# Designing a minibinder against small ribosomal subunit protein uS9

The surface covered here is a mixed one: a greasy groove between strands and a helix, bordered by a strongly basic strand and loop. It belongs to small ribosomal subunit protein uS9 from the Terrabacteria group, a protein that binds RNA in the ribosome. The binder is a 75-residue, three-helix minibinder. Everything said about structure and binding below is inferred by computation; none of it has been observed in an experiment.

Target sequence: MPKAKSEKIMFYGTGRRKKSIARVRLVEGTGVITINGRSIDEYFGAETLKVIVRQPLTVTNTLDKYDVICKVIGGGFTGQAGAIRHGIDDD

Starting binder sequence: PEEELEEFIVDLVIGLMRAVVRMVKRKSKKIRRIYKRKLKRAVKRIIRKLRGILSEENLRELREELEEAIEELDQ

Co-folded model of the target and the binder:
């Protein structure tokens, strides 16, 4: 596949425990946080998650300079980002 | 169940910290030392916020992994 027009600066981190893996990218952006294609605001306990995710970015003065893009795989979570949050949304 | 949520949170936070550490490694040695201290304080805040949400076993493992990631700044 041909490369996109320009490449953004990215930083990668992987969290792996028992049965699951989270791949996190920091990409130049405006502070948007996305998990498995969904905004962090769509997740159960979103305010707590935002506080936690923002801590490392806040102390490094990068909160509004990078978008956080996360993909979680395994541990029964793959494809379940919305399913776990459906409990909040079912309402 | 709740165990899947805990694994999600732990893996997300570990991955995020590792990405942030790699970003900070691009900074000067003086700046890396400053942010290392600030990131260690951030770990304490993260653990405090997650107490009561994660099991004590997961909190301990999370703290260990986060502190280990931050030590990469010395490398």
């Amino acid at each position: 596949m041909p490369k996109a027009k320009s490449e953004k600066i990215m930083f990668y981190g992987t969290g792996r425990r028992k049965k699951s893996i989270a791949r996190v990218r920091l990409v130049e952006g405006t502070g948007v946080i996305t998990i498995n294609g969904r905004s962090i605001d769509e997740y159960f306990g979103a305010e707590t998650l935002k506080v936690i995710v923002r801590q490392p970015l806040t102390v490094t003065n990068t909160l509004d300079k990078y978008d956080v893009i996360c993909k979680v795989i395994g541990g029964g979570f793959t494809g379940q980002a919305g399913a776990i949050r459906h409990g909040i949304d079912d309402d | 169940p709740e165990e899947e949520l805990e694994e999600f949170i732990v893996d997300l936070v570990i991955g995020l910290m590792r990405a942030v550490v790699r970003m900070v490694k691009r900074k000067s040695k003086k700046i890396r030392r400053i942010y290392k201290r600030k990131l260690k304080r951030a770990v304490k805040r993260i653990i405090r916020k997650l107490r009561g949400i994660l099991s004590e076993e997961n909190l301990r493992e999370l703290r260990e992994e986060l502190e280990e990631a931050i030590e990469e700044l010395d490398q």

In the starting model, helix 1 of the binder does most of the work. Its F8, L12 and L16 face target residues such as I35, V53, V68 and C70, while D11 reaches the basic edge at target R17. Further along, A19 and M23 meet target Y12, L26 and F11. Helix 2 covers the target helix around Q55, P56 and V59, and helix 3 adds N58 and E61 against target R17. Each design below is compared with the parent sequence, meaning the best one so far.

## F8W, D11L and L12I

This design makes three swaps on helix 1: F8W, D11L and L12I. It scores far below the parent sequence, which stays in place. In the parent, F8 and L12 fill the greasy groove and D11 hydrogen-bonds to target R17 and S20. The variant gives no reliable placement, so its new contacts cannot be read. Leucine cannot replace D11's hydrogen bonds, a likely part of the loss, but the three swaps are not separated.

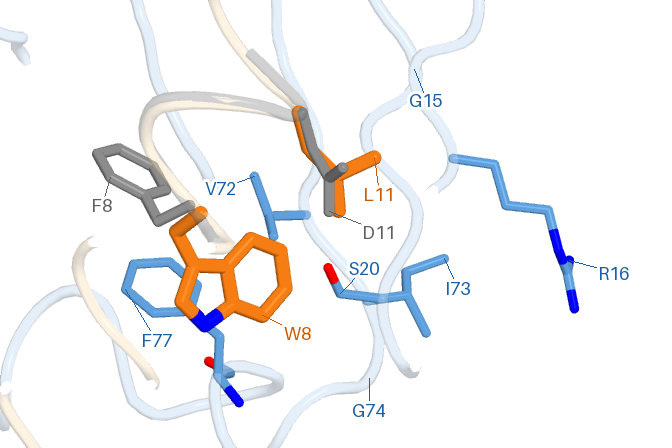
Close-up of F8W and D11L near target G15, R16, S20 and V72, with the old side chains gray, the new ones orange and the target's residues blue. Here and below, any dashes link polar atoms that lie close in one sampled model; the discussion ignores those that don't recur across predictions.

## I14V and Y35N

Here I14V trims a helix 1 side chain and Y35N replaces an aromatic residue on helix 2. Predicted affinity is essentially unchanged, and the parent sequence is kept. V14 still touches target G15, as I14 does, and N35 still touches target T60, as Y35 does. With both contacts preserved, a flat result is unsurprising.

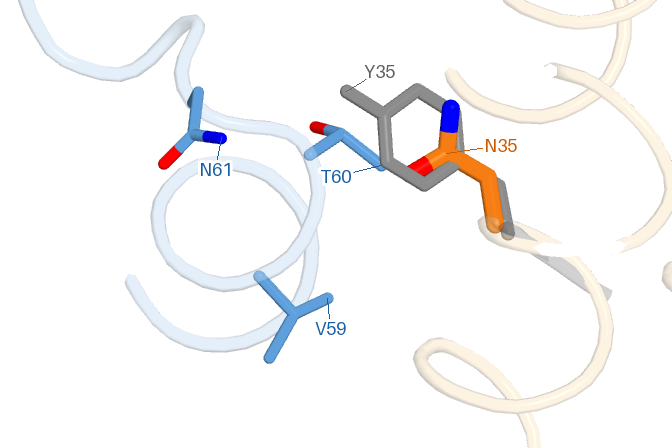
Close-up of Y35N beside target V59, T60 and N61.

## D11N and L16V

Both swaps sit on helix 1: D11N at the basic edge, L16V in the groove. The design is predicted to improve binding and becomes the new parent sequence. N11 keeps its hydrogen bonds to target R17 and S20 and adds contact with target R16. V16 keeps target V24 and V53 but gives up P56 and V68. Nearby, binder V20 gains target L57 and Y35 gains a hydrogen bond to the backbone of T60. Asparagine probably suits this polar edge because it can still hydrogen-bond, though the gain belongs to the pair.

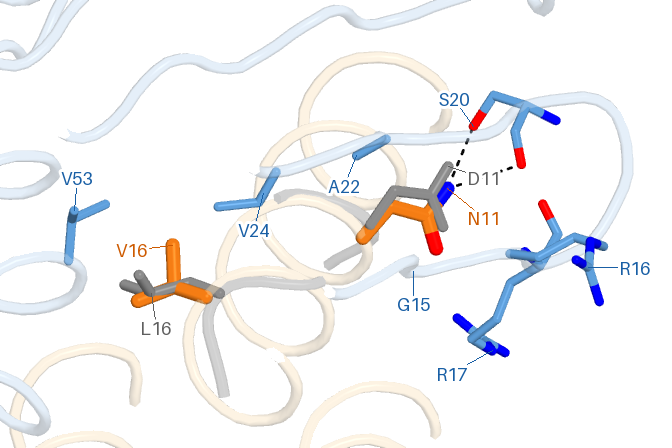
Close-up of D11N and L16V with target R16, R17, S20, V24 and V53.

## N11D, G15A and A42V

N11D restores the original aspartate, G15A adds a methyl group on helix 1, and A42V enlarges a small residue on helix 2. The design scores below the parent sequence, so none of the three is carried forward. D11 keeps most of its contacts but loses the hydrogen bond to the backbone of target S20. A15 and V42 both touch more of the target, yet binder I46 loses Q55 and P56, and K49 loses T48. The added bulk may disturb helix 2's fit, but the model does not show which swap is to blame.

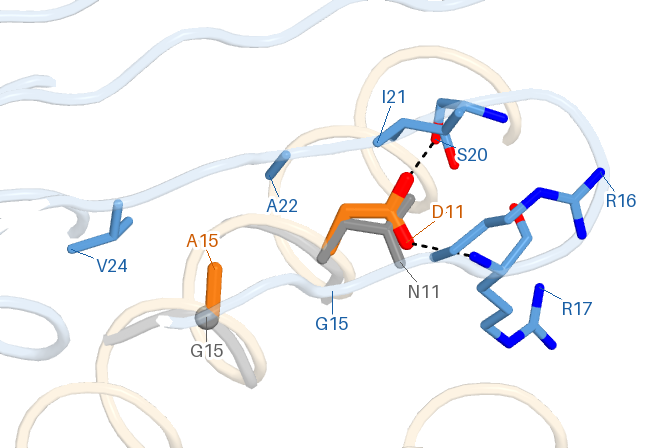
Close-up of N11D and G15A with target G15, R16, R17, S20 and V24.

## P1S and I14V

P1S changes the loose first residue, and I14V returns on helix 1. This time the modelled interface improves, and both swaps enter the parent sequence. The contacts do not explain why: S1 has no lasting contact with the target, and V14 touches target G15 just as I14 does.

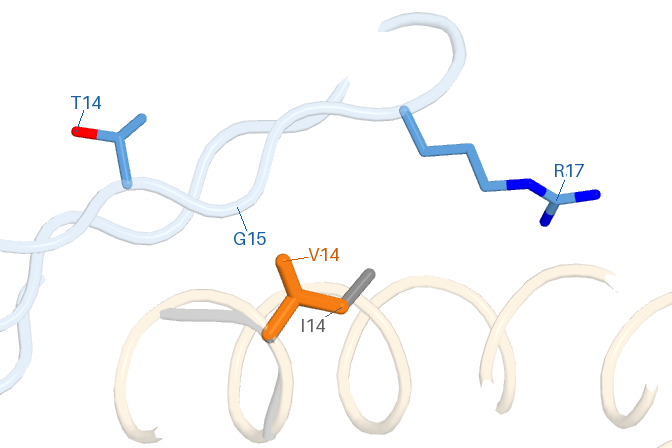
Close-up of I14V with target T14, G15 and R17.

## E4D and A42I

E4D shortens an acidic side chain at the start of helix 1, while A42I puts a much larger one on helix 2. The design is predicted to impair binding, and the parent sequence remains. D4 stays only loosely near target G76. I42 adds target P56 to Q55 and V59, but neighbours pay: F8 loses L49, V16 loses V53 and R45 loses Q55. Isoleucine may simply be too large for this spot.

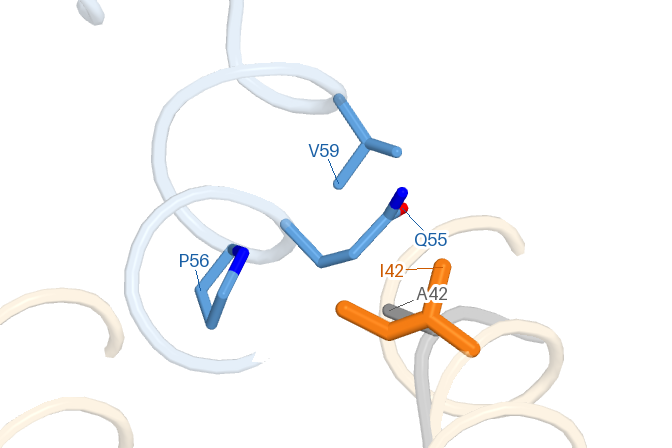
Close-up of A42I with target Q55, P56 and V59.

## E4D, L5R and K38R

E4D appears again, now with L5R beside it on helix 1 and K38R on helix 2. Predicted affinity rises, and all three swaps are carried forward. D4 now rests against target G76, and R38 keeps K38's contact with target V59 while adding a hydrogen bond to its backbone. R5 makes only light contact with target F44. Unchanged E7 trades a salt bridge with K18 for a hydrogen bond to the backbone of S20. Arginine's capacity for several hydrogen bonds may help at 38, but the trio is untested singly.

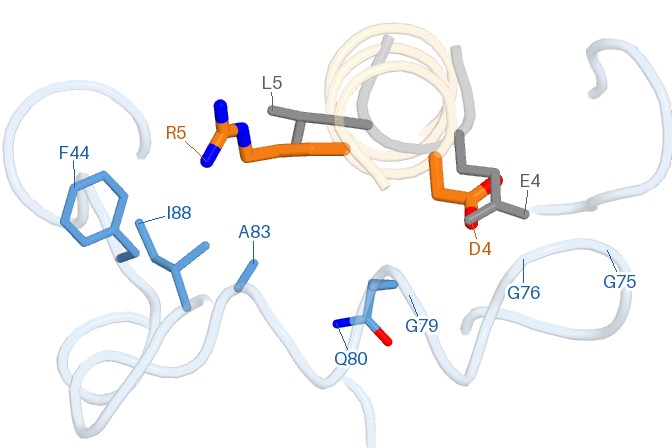
Close-up of E4D and L5R with target F44, G75, G76 and Q80.

## D4R, L12H and L50G

D4R reverses a charge, L12H puts a polar ring in the groove, and L50G removes a side chain from helix 2. The design scores below the parent sequence, which is retained. R4 swaps contact with target G76 for a hydrogen bond to the backbone of G75. H12 even gains target I35 and F44. G50, however, only grazes target I52, as expected without a side chain, and E7 loses its hydrogen bond to S20. The loss cannot be pinned on one swap.

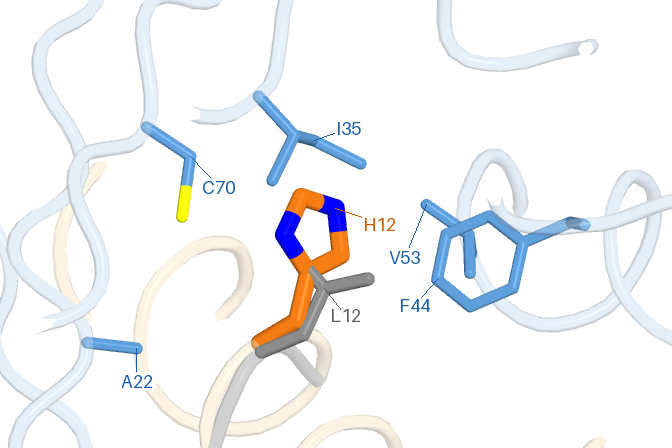
Close-up of L12H with target I35, F44, V53 and C70.

## E7D and A19M

E7D shortens an acid near the basic loop; A19M puts a long side chain in the middle of helix 1. The modelled interface deteriorates badly, and the parent sequence stands. D7 exchanges hydrogen bonds to the backbone of target K19 and S20 for a salt bridge with R17. M19 touches more than A19 does, adding target F11, V24 and R25 to Y12 and L26. More contact does not mean a better fit here, and methionine may be too big for the space.

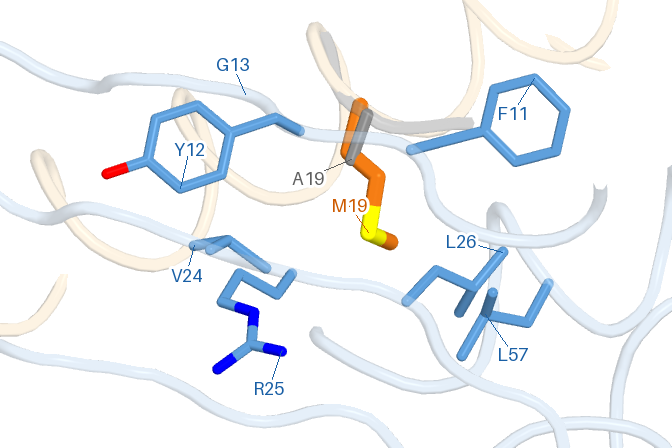
Close-up of A19M with target F11, Y12, V24, R25 and L26.

## R18E, M23D and I46Y

R18E and M23D both put acids on helix 1, and I46Y brings an aromatic ring to helix 2. Predicted affinity falls sharply, leaving the parent sequence untouched. E18 and Y46 keep the listed contacts of R18 and I46. D23 hydrogen-bonds to target Y66 but loses T62. A charged residue is probably a poor exchange for greasy M23 beside target F11 and Y66, although the other two swaps may contribute.

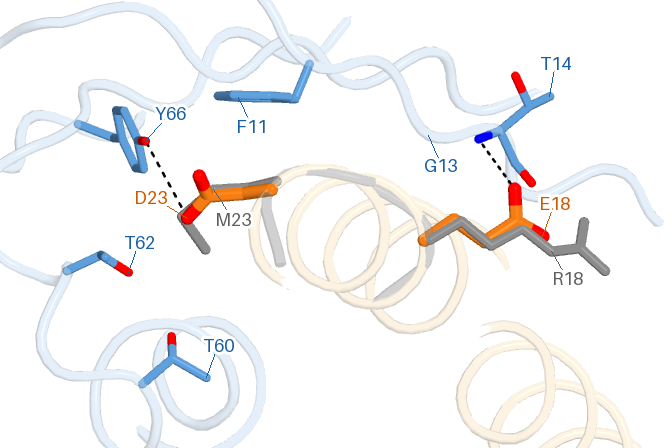
Close-up of R18E and M23D with target F11, G13, T14, T62 and Y66.

## E7D, V10I and I53L

E7D is tried again, with V10I on helix 1 and I53L in the loop after helix 2. The design scores level with the parent sequence and is not adopted. D7 again forms a salt bridge with target R17, I10 touches R17 as V10 does, and L53 loosens against T48. Since E7D is tolerated here, A19M looks the likelier cause of the earlier steep loss.

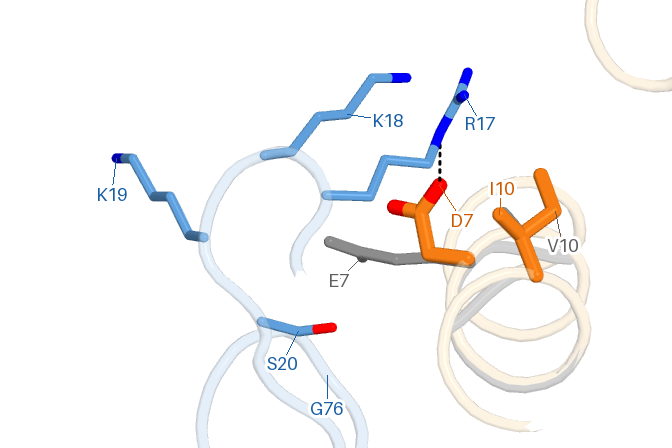
Close-up of E7D and V10I with target R17, K18, K19 and S20.

## V16T and R45F

V16T makes a groove residue more polar at similar size, and R45F swaps a charge for a ring on helix 2. Predicted binding holds steady, and the parent sequence is kept. T16 touches target V24 and V53 only lightly, while F45 keeps Q55 and gains V51. The gain at 45 may offset the loss at 16, but the pair is not separated.

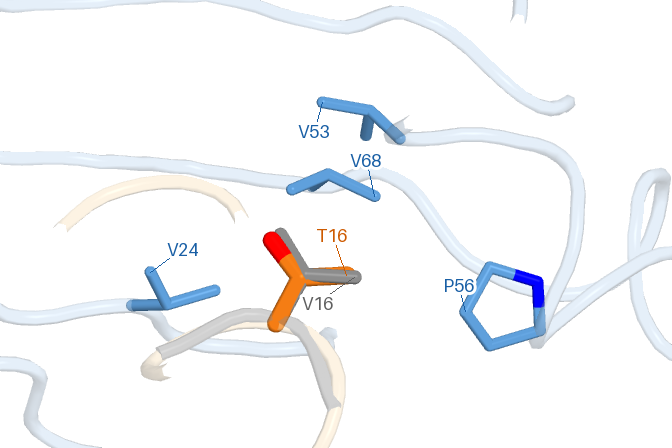
Close-up of V16T with target V24, V53, P56 and V68.

## E7M, A19L and E61S

E7M and E61S remove acids from helices 1 and 3, and A19L enlarges the small mid-helix residue. The design scores far below the parent sequence and is dropped. M7 rests on target K18 without E7's hydrogen bonds, and S61 loses the salt bridge with R17. L19 gains target F11, V24 and R25 but loses Y12. Losing negative charge beside a basic surface is a plausible cost, as is the extra bulk at 19.

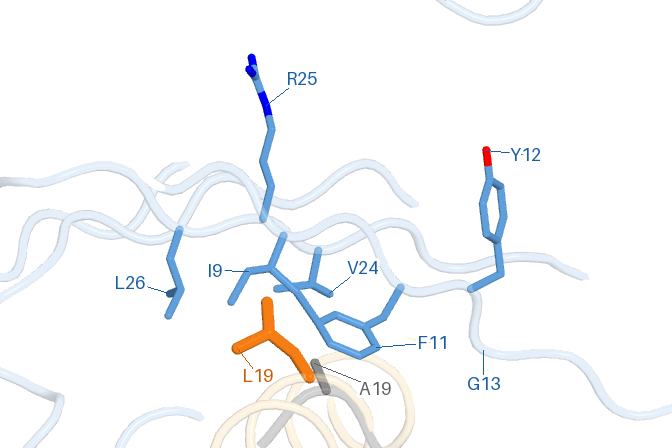
Close-up of A19L with target F11, Y12, V24, R25 and L26.

## E7Y and N58E

E7Y places a tyrosine near the basic loop, and N58E adds an acid on helix 3. The design is predicted to impair binding, so the parent sequence continues. Y7 contacts and hydrogen-bonds to target K18, but E7's bonds to K19 and S20 disappear. E58 only brushes target R17, where N58 forms a hydrogen bond. Opposite charge alone evidently does not secure a contact in the model.

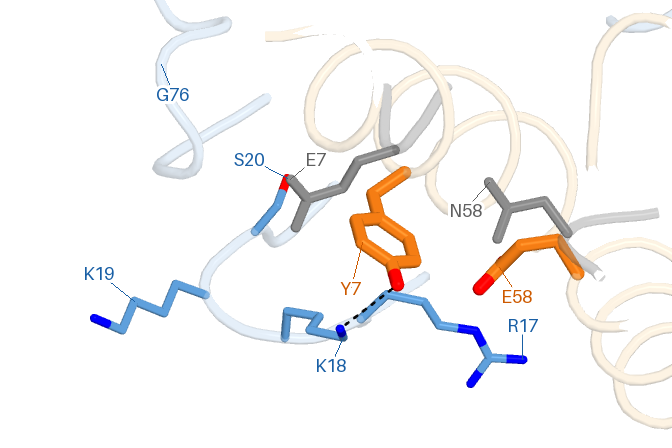
Close-up of E7Y and N58E with target R17, K18, K19 and S20.

## V16Y and V20L

Two neighbouring helix 1 valines grow: V16Y and V20L. Predicted affinity drops by a wide margin, and neither swap is kept. Y16 reaches target P56, L57 and V68 as well as V24 and V53, and hydrogen-bonds to the backbone of V53. L20 trades target L57 for L26. Elsewhere, D4 loses G76 and L12 loses V53, so the larger side chains may be crowding the groove.

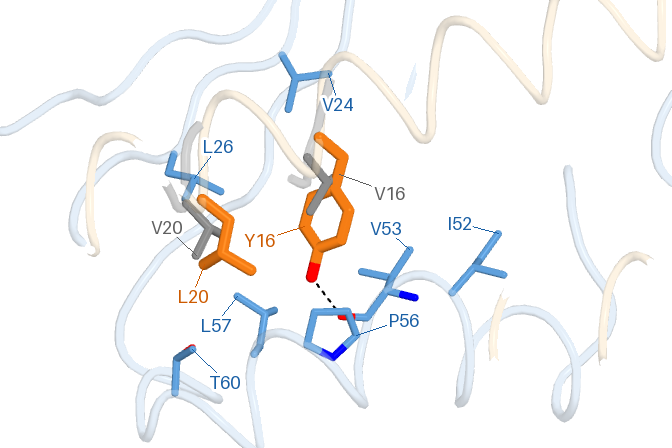
Close-up of V16Y and V20L with target V24, L26, V53, P56 and L57.

## D4A and A19K

D4A removes an acid near the start of helix 1, and A19K puts a long, charged side chain at its middle. The modelled interface deteriorates greatly, and the parent sequence is unchanged. The whole binder shifts on the target. K19 loses Y12, while N11 loses G15 and R16. Lysine's size and charge both seem ill suited to a spot beside target V24 and L26.

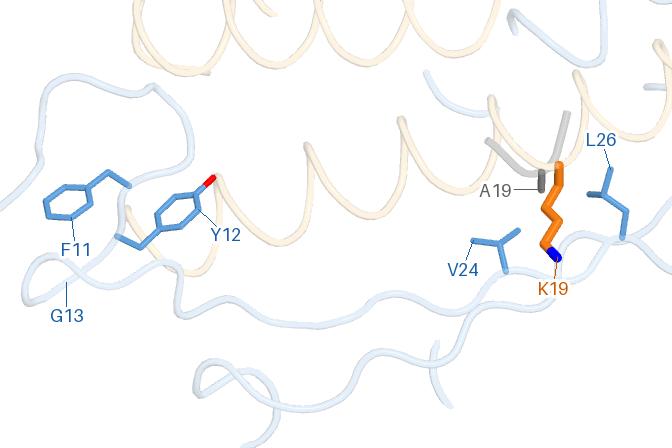
Close-up of A19K with target F11, Y12, V24 and L26.

## Y35L and E61W

Y35L changes helix 2 and E61W changes helix 3. The design scores far below the parent sequence and is set aside. L35 still touches target T60 but lacks Y35's hydrogen bond to its backbone. W61 rests on target R17 without E61's salt bridge. Leucine cannot hydrogen-bond through its side chain and tryptophan carries no negative charge, so both losses may matter.

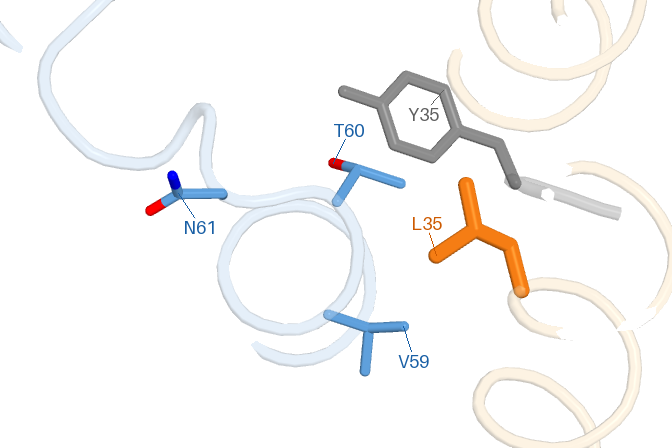
Close-up of Y35L with target V59, T60 and N61.

## The final sequence

The best design is the one carrying P1S, E4D, L5R, D11N, I14V, L16V and K38R, predicted to bind far better than the starting binder.

Final binder sequence: SEEDREEFIVNLVVGVMRAVVRMVKRKSKKIRRIYKRRLKRAVKRIIRKLRGILSEENLRELREELEEAIEELDQ

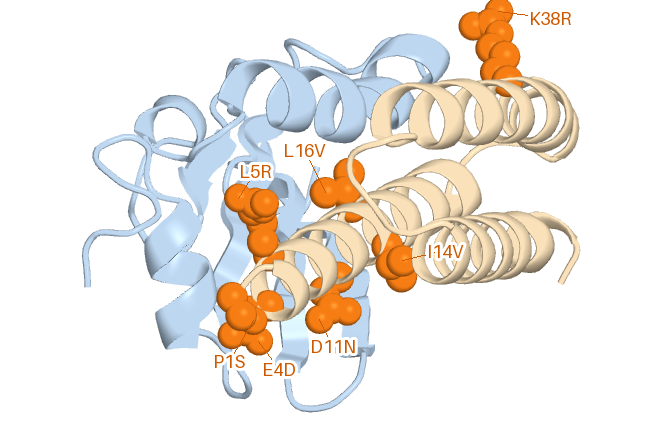
The whole final complex, with the target pale blue, the binder pale orange and the side chains that differ from the start shown as orange spheres.

## What this target wants from a binder

The predictions favor a helix 1 that is greasy but slim where it crosses the groove. F8 and L12 supply the bulk near target I35, V53 and C70. Position 16 accepts valine or threonine, while tyrosine appears in a far weaker design. Position 19 gives the most consistent warning: methionine, leucine and lysine all come with large losses, though never alone, so alanine is the safe choice beside target Y12 and L26. Position 42 on helix 2 also seems to prefer alanine, since both valine and isoleucine occur in weaker designs. At 23, a greasy residue such as methionine looks better than an acid.

Along the basic edge, the predictions favor polar or acidic side chains that hold target R17 and its neighbours: asparagine at 11, glutamate or aspartate at 7, asparagine at 58 and glutamate at 61. On helix 2, tyrosine at 35 and arginine at 38 can bond to the backbone of target T60 and V59, although asparagine at 35 was neutral in the starting background.

What to avoid is bulk added for its own sake. Several weaker designs touch more of the target at the swapped position while losing contacts elsewhere. Most swaps were tested in company, so these are leanings to check one residue at a time.